# Shaping a nanobody against a PilZ domain

The target is a PilZ domain-containing protein from Candidatus Omnitrophota. Its site is a face of β-strands and adjoining loops, where hydrophobic side chains lie among charged ones.

Target sequence: MSQKVERRKYPRIRDENISIKLSGDGFDTITQSLDVSASGIYCKVDRPIPVMSRVQLVLSLPGKPNASHPITMNIDGVVVREHPVKKDGRVQYYDVAIFFNMLMPKERKSLIQYINSRVE

Starting nanobody: QVQLVESGGGSVQAGGSLRLSCAASGSISSIDLMGWFRQAPGKEREGVAALDTGSGTTYYANSVKGRFTVSLDNAKNTVYLQMNSLKPEDTALYYCAAFDFYYDSDGREVIVSYWGQGTQVTVSA

The two are predicted to dock like this:
Amino acid sequence: MSQKVERRKYPRIRDENISIKLSGDGFDTITQSLDVSASGIYCKVDRPIPVMSRVQLVLSLPGKPNASHPITMNIDGVVVREHPVKKDGRVQYYDVAIFFNMLMPKERKSLIQYINSRVE
Amino acid sequence: QVQLVESGGGSVQAGGSLRLSCAASGSISSIDLMGWFRQAPGKEREGVAALDTGSGTTYYANSVKGRFTVSLDNAKNTVYLQMNSLKPEDTALYYCAAFDFYYDSDGREVIVSYWGQGTQVTVSA
């Protein structure tokens, strides 16, 4: 088994405190992230969202303790992985990976700053 | 590093066909999904078609189902997009993309993506 070569472009964190509103054709759902970076997000959803589906994300980043304002941002994403998770033959949820197709420069900067503050 | 080079774009009248090619080179063994995105003037980039490199499963945007076919030649490390029954609304800059769901010991990147420079497709009425 060959060792992996470092290929990361953006730092990533596991942060289950980020709230996500996902919107697409005919659906609207709220979930939490599992893994987040400036390139994409991994999360659980309660319905199938096929690979190559376009989604709109509203991320709500929690503030520090005593902070008065959470940070929200709007992201255009594309589902690039969808995996049903089953228990007793019934789908419980879907694990999805969402690539951030367009992230505005201000939002990208804010997200990178948030992630970097949590890596420490 | 993964490099992607697209070719096959051009101009065609509505109803015509084109085949796009995307040659992949470099550290390609870790690529999990390969496919095509497009960006029309004044619009945001959108997914068109993709192929899971392990299973061979293909995925299509609804606007292209039945008209476009994505395929992979493993021997040449080349992904194709066969575009039939082309419409003026298919006019766009077409990008090849490759995605690696990279996992290392600290799990710091969700998705590693690689992109070509794009090839123009123009469909006249």

All structures and binding effects here are computed, and none has been tested experimentally. Residues are numbered sequentially along each chain, without an antibody numbering scheme. Changes are always in the nanobody, and each variant is compared with the parent, the best design so far.

## Variant 1

What does D104S do in CDR3?

Computed binding holds steady, so the parent stays. D104 forms a salt bridge with target R8, which serine only grazes. That charge pair seems to contribute little.

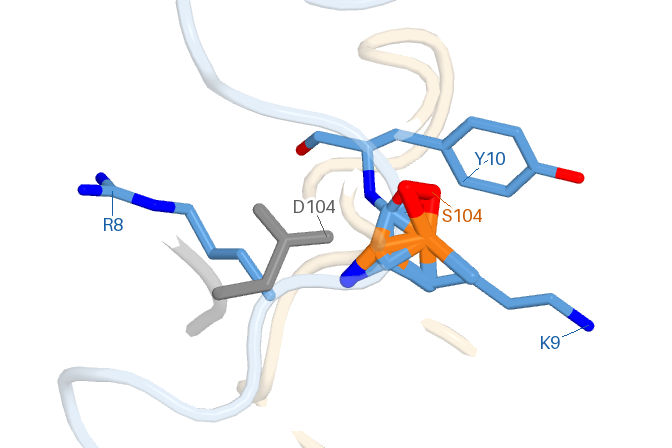
D104S near target R8, K9 and Y10, with the old binder overlaid on the new pose, the old side chain gray, the new orange and target residues blue. Dashes in these pictures mark polar contacts in a single prediction; only those that persist from model to model count as bonds in the text.

## Variant 2

How does Y59L/F101V/Y102K fare across CDR2 and CDR3?

Computed binding goes down sharply, and the changes are dropped. In the parent, Y59 rests on target V51, F101 on target V80 and R81, and Y102 on target K4 and R7, with a hydrogen bond to the target's V5 backbone. Removing these rings together may cost too much packing, but the variant's pose is too uncertain to tell.

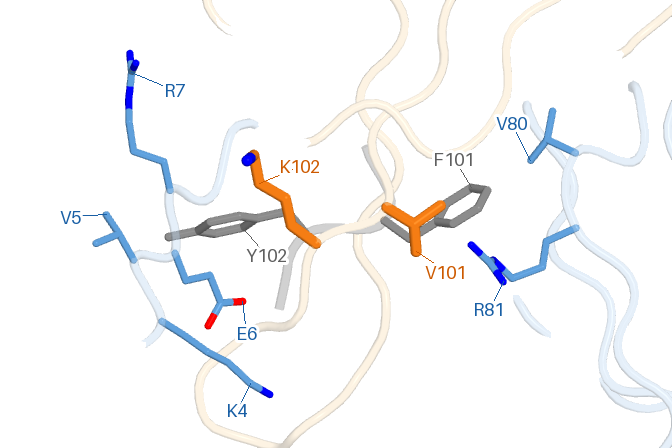
Y102K and F101V beside target K4, V5, R7, V80 and R81.

## Variant 3

What follows from Y102V/V110D/S113P, all in CDR3?

Computed binding goes up, and this becomes the parent. V102 gives up the tyrosine's contacts and only brushes target V5 and R12. D110 still lies against target R12 and adds a hydrogen bond to target S37, while P113 keeps the serine's contact with target F99. The backbone of binder G107 also bonds to target R14. New polar contacts and a stiffer loop may help, though no change is tested alone.

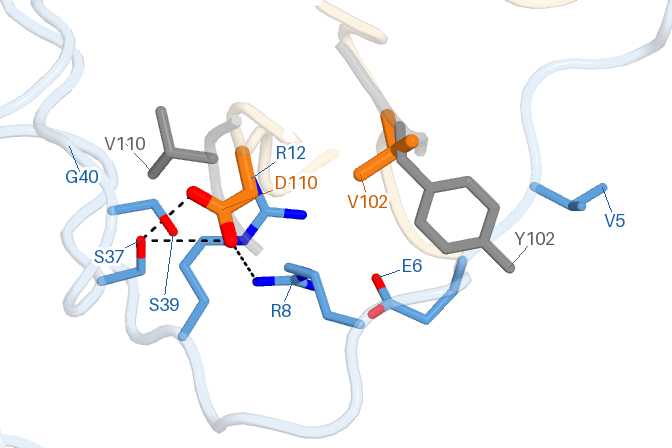
V110D and Y102V near target V5, R12 and S37.

## Variant 4

Does D52S in CDR2 make a difference?

Computed binding goes down, so D52 is kept. Neither side chain touches the target consistently, and binder D104 even regains its salt bridge with target R8. The contacts do not explain the loss.

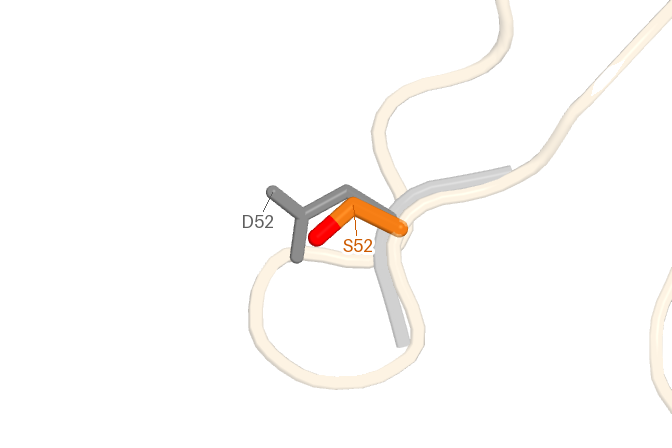
D52S, with no target residue close enough to draw.

## Variant 5

What happens when I111V shortens a CDR3 side chain?

Computed binding goes down steeply, and I111 stays. Isoleucine lies against target V80, A97 and F99, whereas valine reaches only V80. Binder G107 loses its bond to target R14, and new contacts with target K4 and R8 do not compensate. Valine probably underfills this hydrophobic patch.

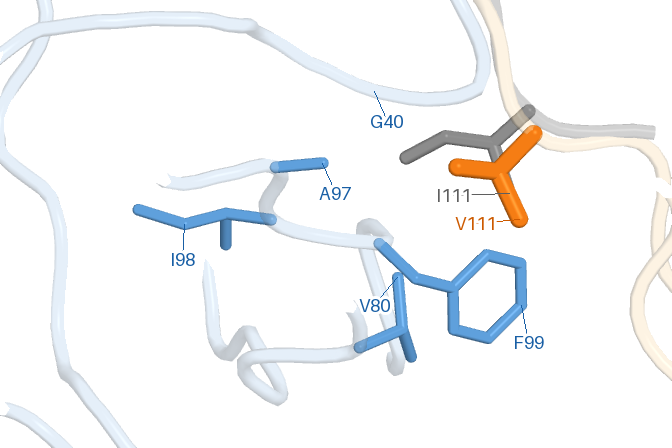
I111V among target V80, A97 and F99.

## Variant 6

How does A50I/F99W/D100S fare in CDR2 and CDR3?

The parent stays, because computed binding goes down a long way. I50 still meets target M52, but binder F37 no longer does. W99 keeps target V80 while losing target F99, and S100 gives up a salt bridge with target K4. The bulkier side chains may disturb the hydrophobic fit, though their effects cannot be separated.

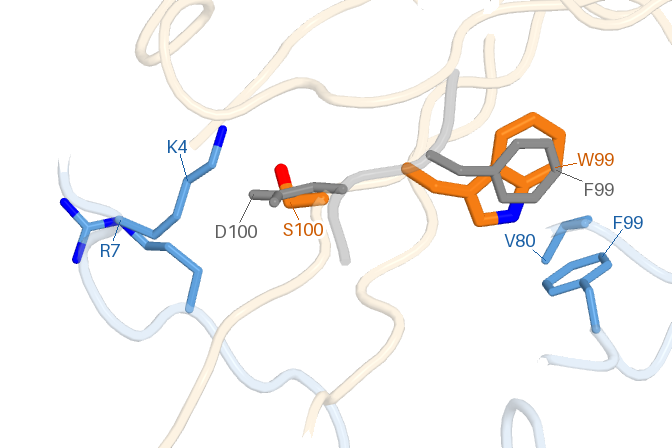
F99W and D100S near target K4, V80 and F99.

## Variant 7

What does D100G do on its own in CDR3?

Computed binding barely moves, and the parent is retained. Glycine loses the salt bridge with target K4, while binder D104 settles against target R12. The bridge looks dispensable, so its loss is unlikely to explain variant 6.

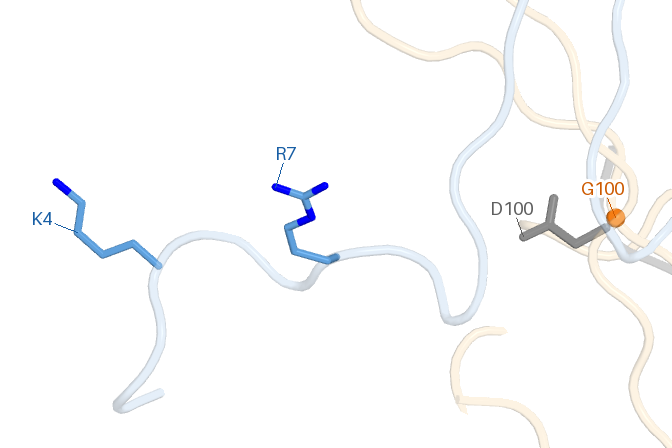
D100G near target K4 and R7.

## Variant 8

What comes of D100I/V102D in the same loop?

Computed binding goes up, and both changes carry forward. I100 loses the bridge to target K4 and finds no lasting partner. Where valine hardly reached target R12, D102 forms a salt bridge and a backbone hydrogen bond with it. Binder D104 also rests on that arginine. Better engagement of R12 is a plausible cause, but neither change is isolated.

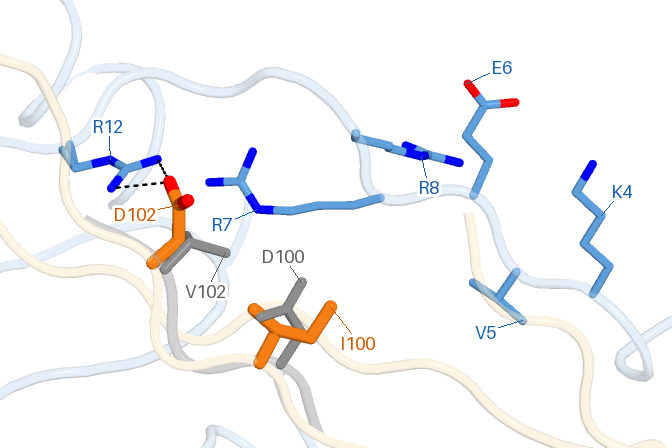
V102D and D100I near target K4, V5 and R12.

## Variant 9

What is the effect of L33A/D104E, in CDR1 and CDR3?

Computed binding goes down markedly, so neither is kept. Alanine loses the leucine's packing on target V51 and V80. E104 goes beyond the aspartate's simple contact with target R12, forming salt bridges with R8 and R12, but it approaches the target's negative E6. Lost packing, repulsion or both may outweigh the new bridges.

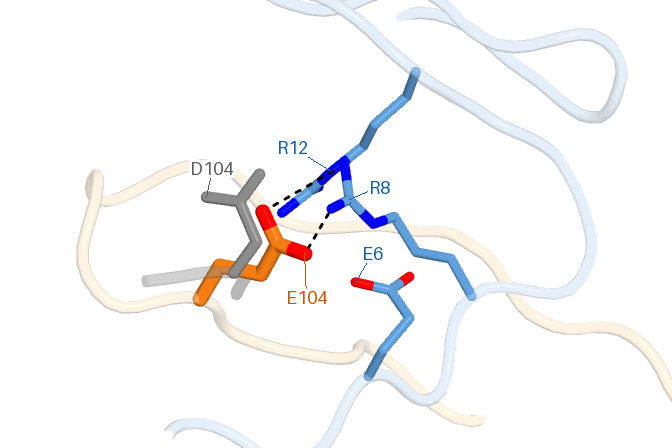
D104E among target E6, R8 and R12.

## Variant 10

What happens when E109R reverses a charge in CDR3?

Computed binding goes up, making this the parent. Glutamate pairs with target R81 but sits close to the like-charged target D35. Arginine instead forms salt bridges with target D35 and D95 and still packs on target Y42, while binder I111 gains contact with target G40. Matching the acidic pair apparently outweighs losing R81 and approaching the target's positive R14.

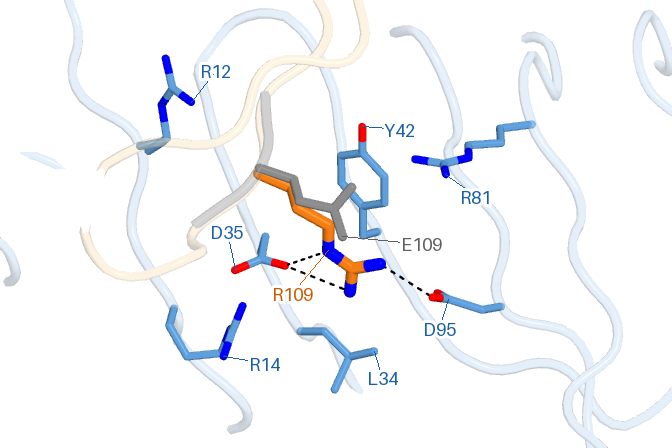
E109R among target R14, D35, Y42, R81 and D95.

## Variant 11

How does D102N, which removes a CDR3 charge, compare?

Computed binding is essentially unchanged, and D102 remains. Asparagine replaces the salt bridge and backbone bond to target R12 with a neutral hydrogen bond. A polar partner seems to be enough here.

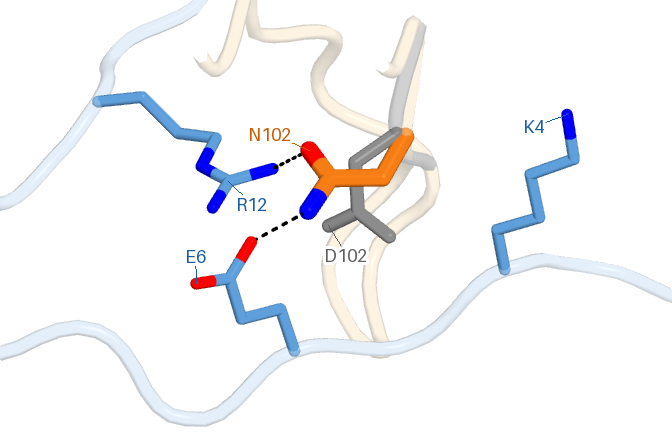
D102N near target K4, E6 and R12.

## Variant 12

What do the aromatic rings of G107Y/R109W do in CDR3?

They send computed binding far down and are discarded. Y107 loses the glycine's backbone bond to target R14. W109 packs on target D35, Y42 and A97 and bonds to D35 through its backbone, but cannot form the arginine's salt bridges. Binder D110 also loses its bridge to target R12 and backbone bond to target Y42, suggesting a wider disturbance of the loop.

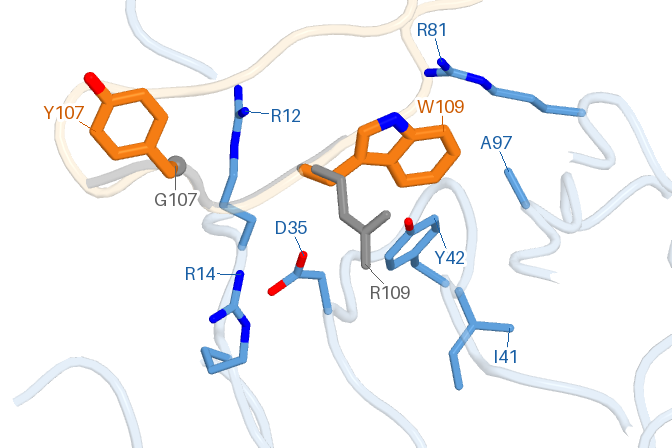
R109W and G107Y near target R14, D35, Y42 and A97.

## Variant 13

What about R108Y, also in CDR3?

Computed binding stays level, and the parent stands. Like arginine, tyrosine lies along target R12, I13 and R14 and makes a backbone hydrogen bond to R12. This position appears to rely on packing and its backbone more than on positive charge.

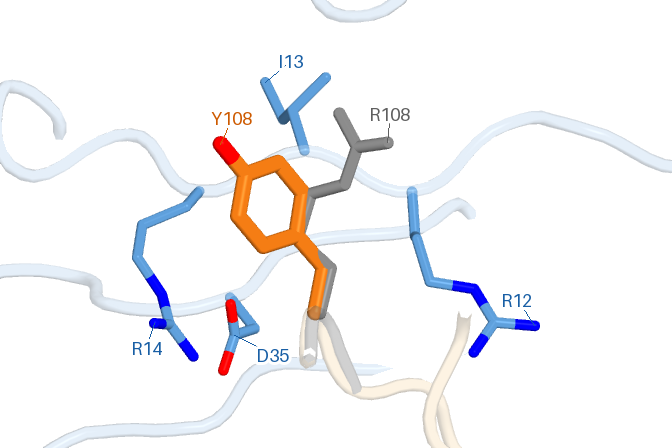
R108Y against target R12, I13 and R14.

## Variant 14

How does Y59N/D102N fare across CDR2 and CDR3?

There is little change in computed binding, so the parent stays. N59 keeps contact with target V51 but loses target M52, and N102 again trades its salt bridge for a hydrogen bond to target R12. Since D102N alone is neutral, the ring at binder position 59 seems optional.

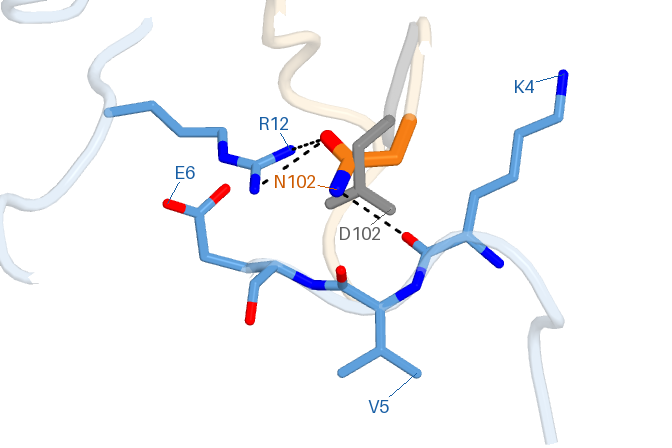
D102N beside target V5, E6 and R12.

## Variant 15

What results from F101P/R109Y in CDR3?

Computed binding goes down heavily, and both are set aside. Proline loses the phenylalanine's packing on target V80 and scarcely reaches target R81. Y109 rests on target Y42 and A97, but the salt bridges to target D35 and D95 are gone. As in variant 12, binder D110 loses its bonds to target R12 and Y42, hinting that R109 helps position its neighbor. Either change could drive the loss.

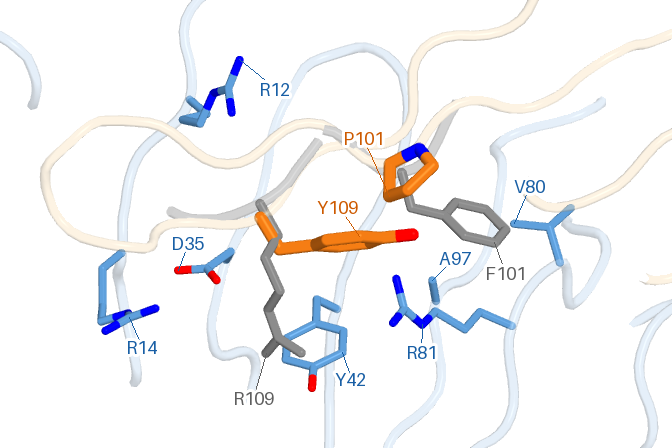
R109Y and F101P near target D35, Y42, V80 and R81.

## Variant 16

How does R108E/I111L affect CDR3's hold on the target?

A large drop in computed binding leaves the parent in place. E108 retains target I13 but loses target R12 and R14. Isoleucine at 111 touches target G40, Y42, V80, A97, I98 and F99 and makes a backbone bond to target S39, whereas leucine keeps only V80 and F99. Its different branching may fit poorly, though R108E could share responsibility.

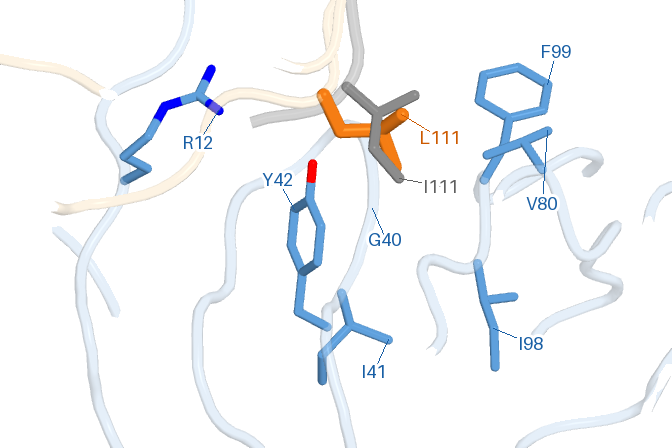
I111L among target G40, Y42, V80, I98 and F99.

## Variant 17

What does I111E do in CDR3?

Computed binding goes down drastically, and isoleucine is retained. Glutamate keeps none of the isoleucine's contacts, the pose shifts, and binder D102 and D104 lose target R12. A carboxylate is costly to bury, which probably keeps it out of the hydrophobic patch.

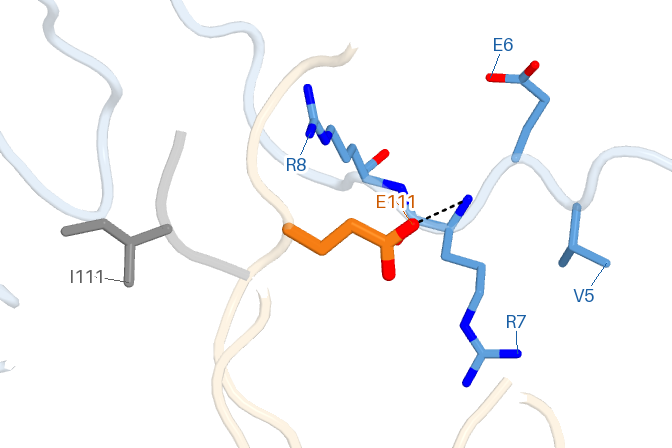
I111E near target V5, E6, R7 and R8, with the old binder overlaid on the new pose.

## Variant 18

What does A50G do in CDR2?

Computed binding is much the same, and A50 stays. Alanine's methyl group rests on target M52, which glycine hardly reaches. That small contact appears expendable.

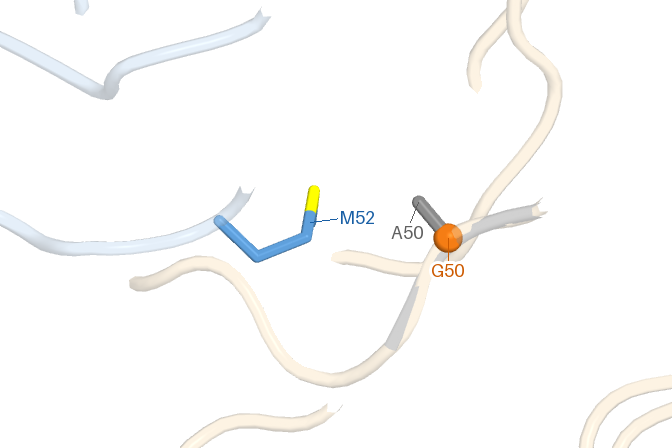
A50G beside target M52.

## What the predictions favor

The best design is variant 10, which differs from the start by D100I/Y102D/E109R/V110D/S113P. Its computed binding is far higher, and its interface is modelled with confidence.

Final nanobody: QVQLVESGGGSVQAGGSLRLSCAASGSISSIDLMGWFRQAPGKEREGVAALDTGSGTTYYANSVKGRFTVSLDNAKNTVYLQMNSLKPEDTALYYCAAFIFDYDSDGRRDIVPYWGQGTQVTVSA

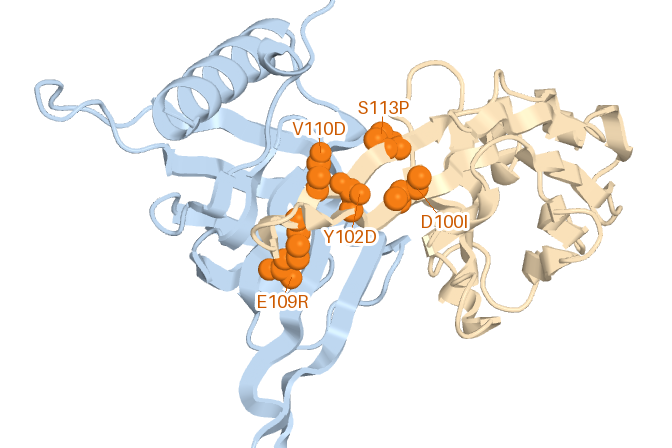
The final complex, with the target pale blue, the binder pale orange and side chains that differ from the start as orange spheres.

The predictions favor a closely fitted hydrophobic center. Binder I111 sits among target V80, A97 and F99, and both valine and glutamate there sharply lower computed binding, as does a variant containing leucine. Binder L33, F99 and F101 also cover target V80 and look worth preserving, although they are changed only in combinations. The untested framework contacts remain, including binder F37 on target M52, E44 with target R54 and R45 with target N101.

Around that center, the predictions favor arginine at binder 109 for target D35 and D95, and polar partners for target R12: aspartate or asparagine at 102 and, less certainly, aspartate at 110. Binder 108 accepts arginine or tyrosine, while salt bridges to target K4 and R8 appear optional. The changes to avoid are reshaping or charging I111, replacing D52 with serine, and the tested combinations that put an aromatic ring at 109 or alter the hydrophobic residues covering target V80.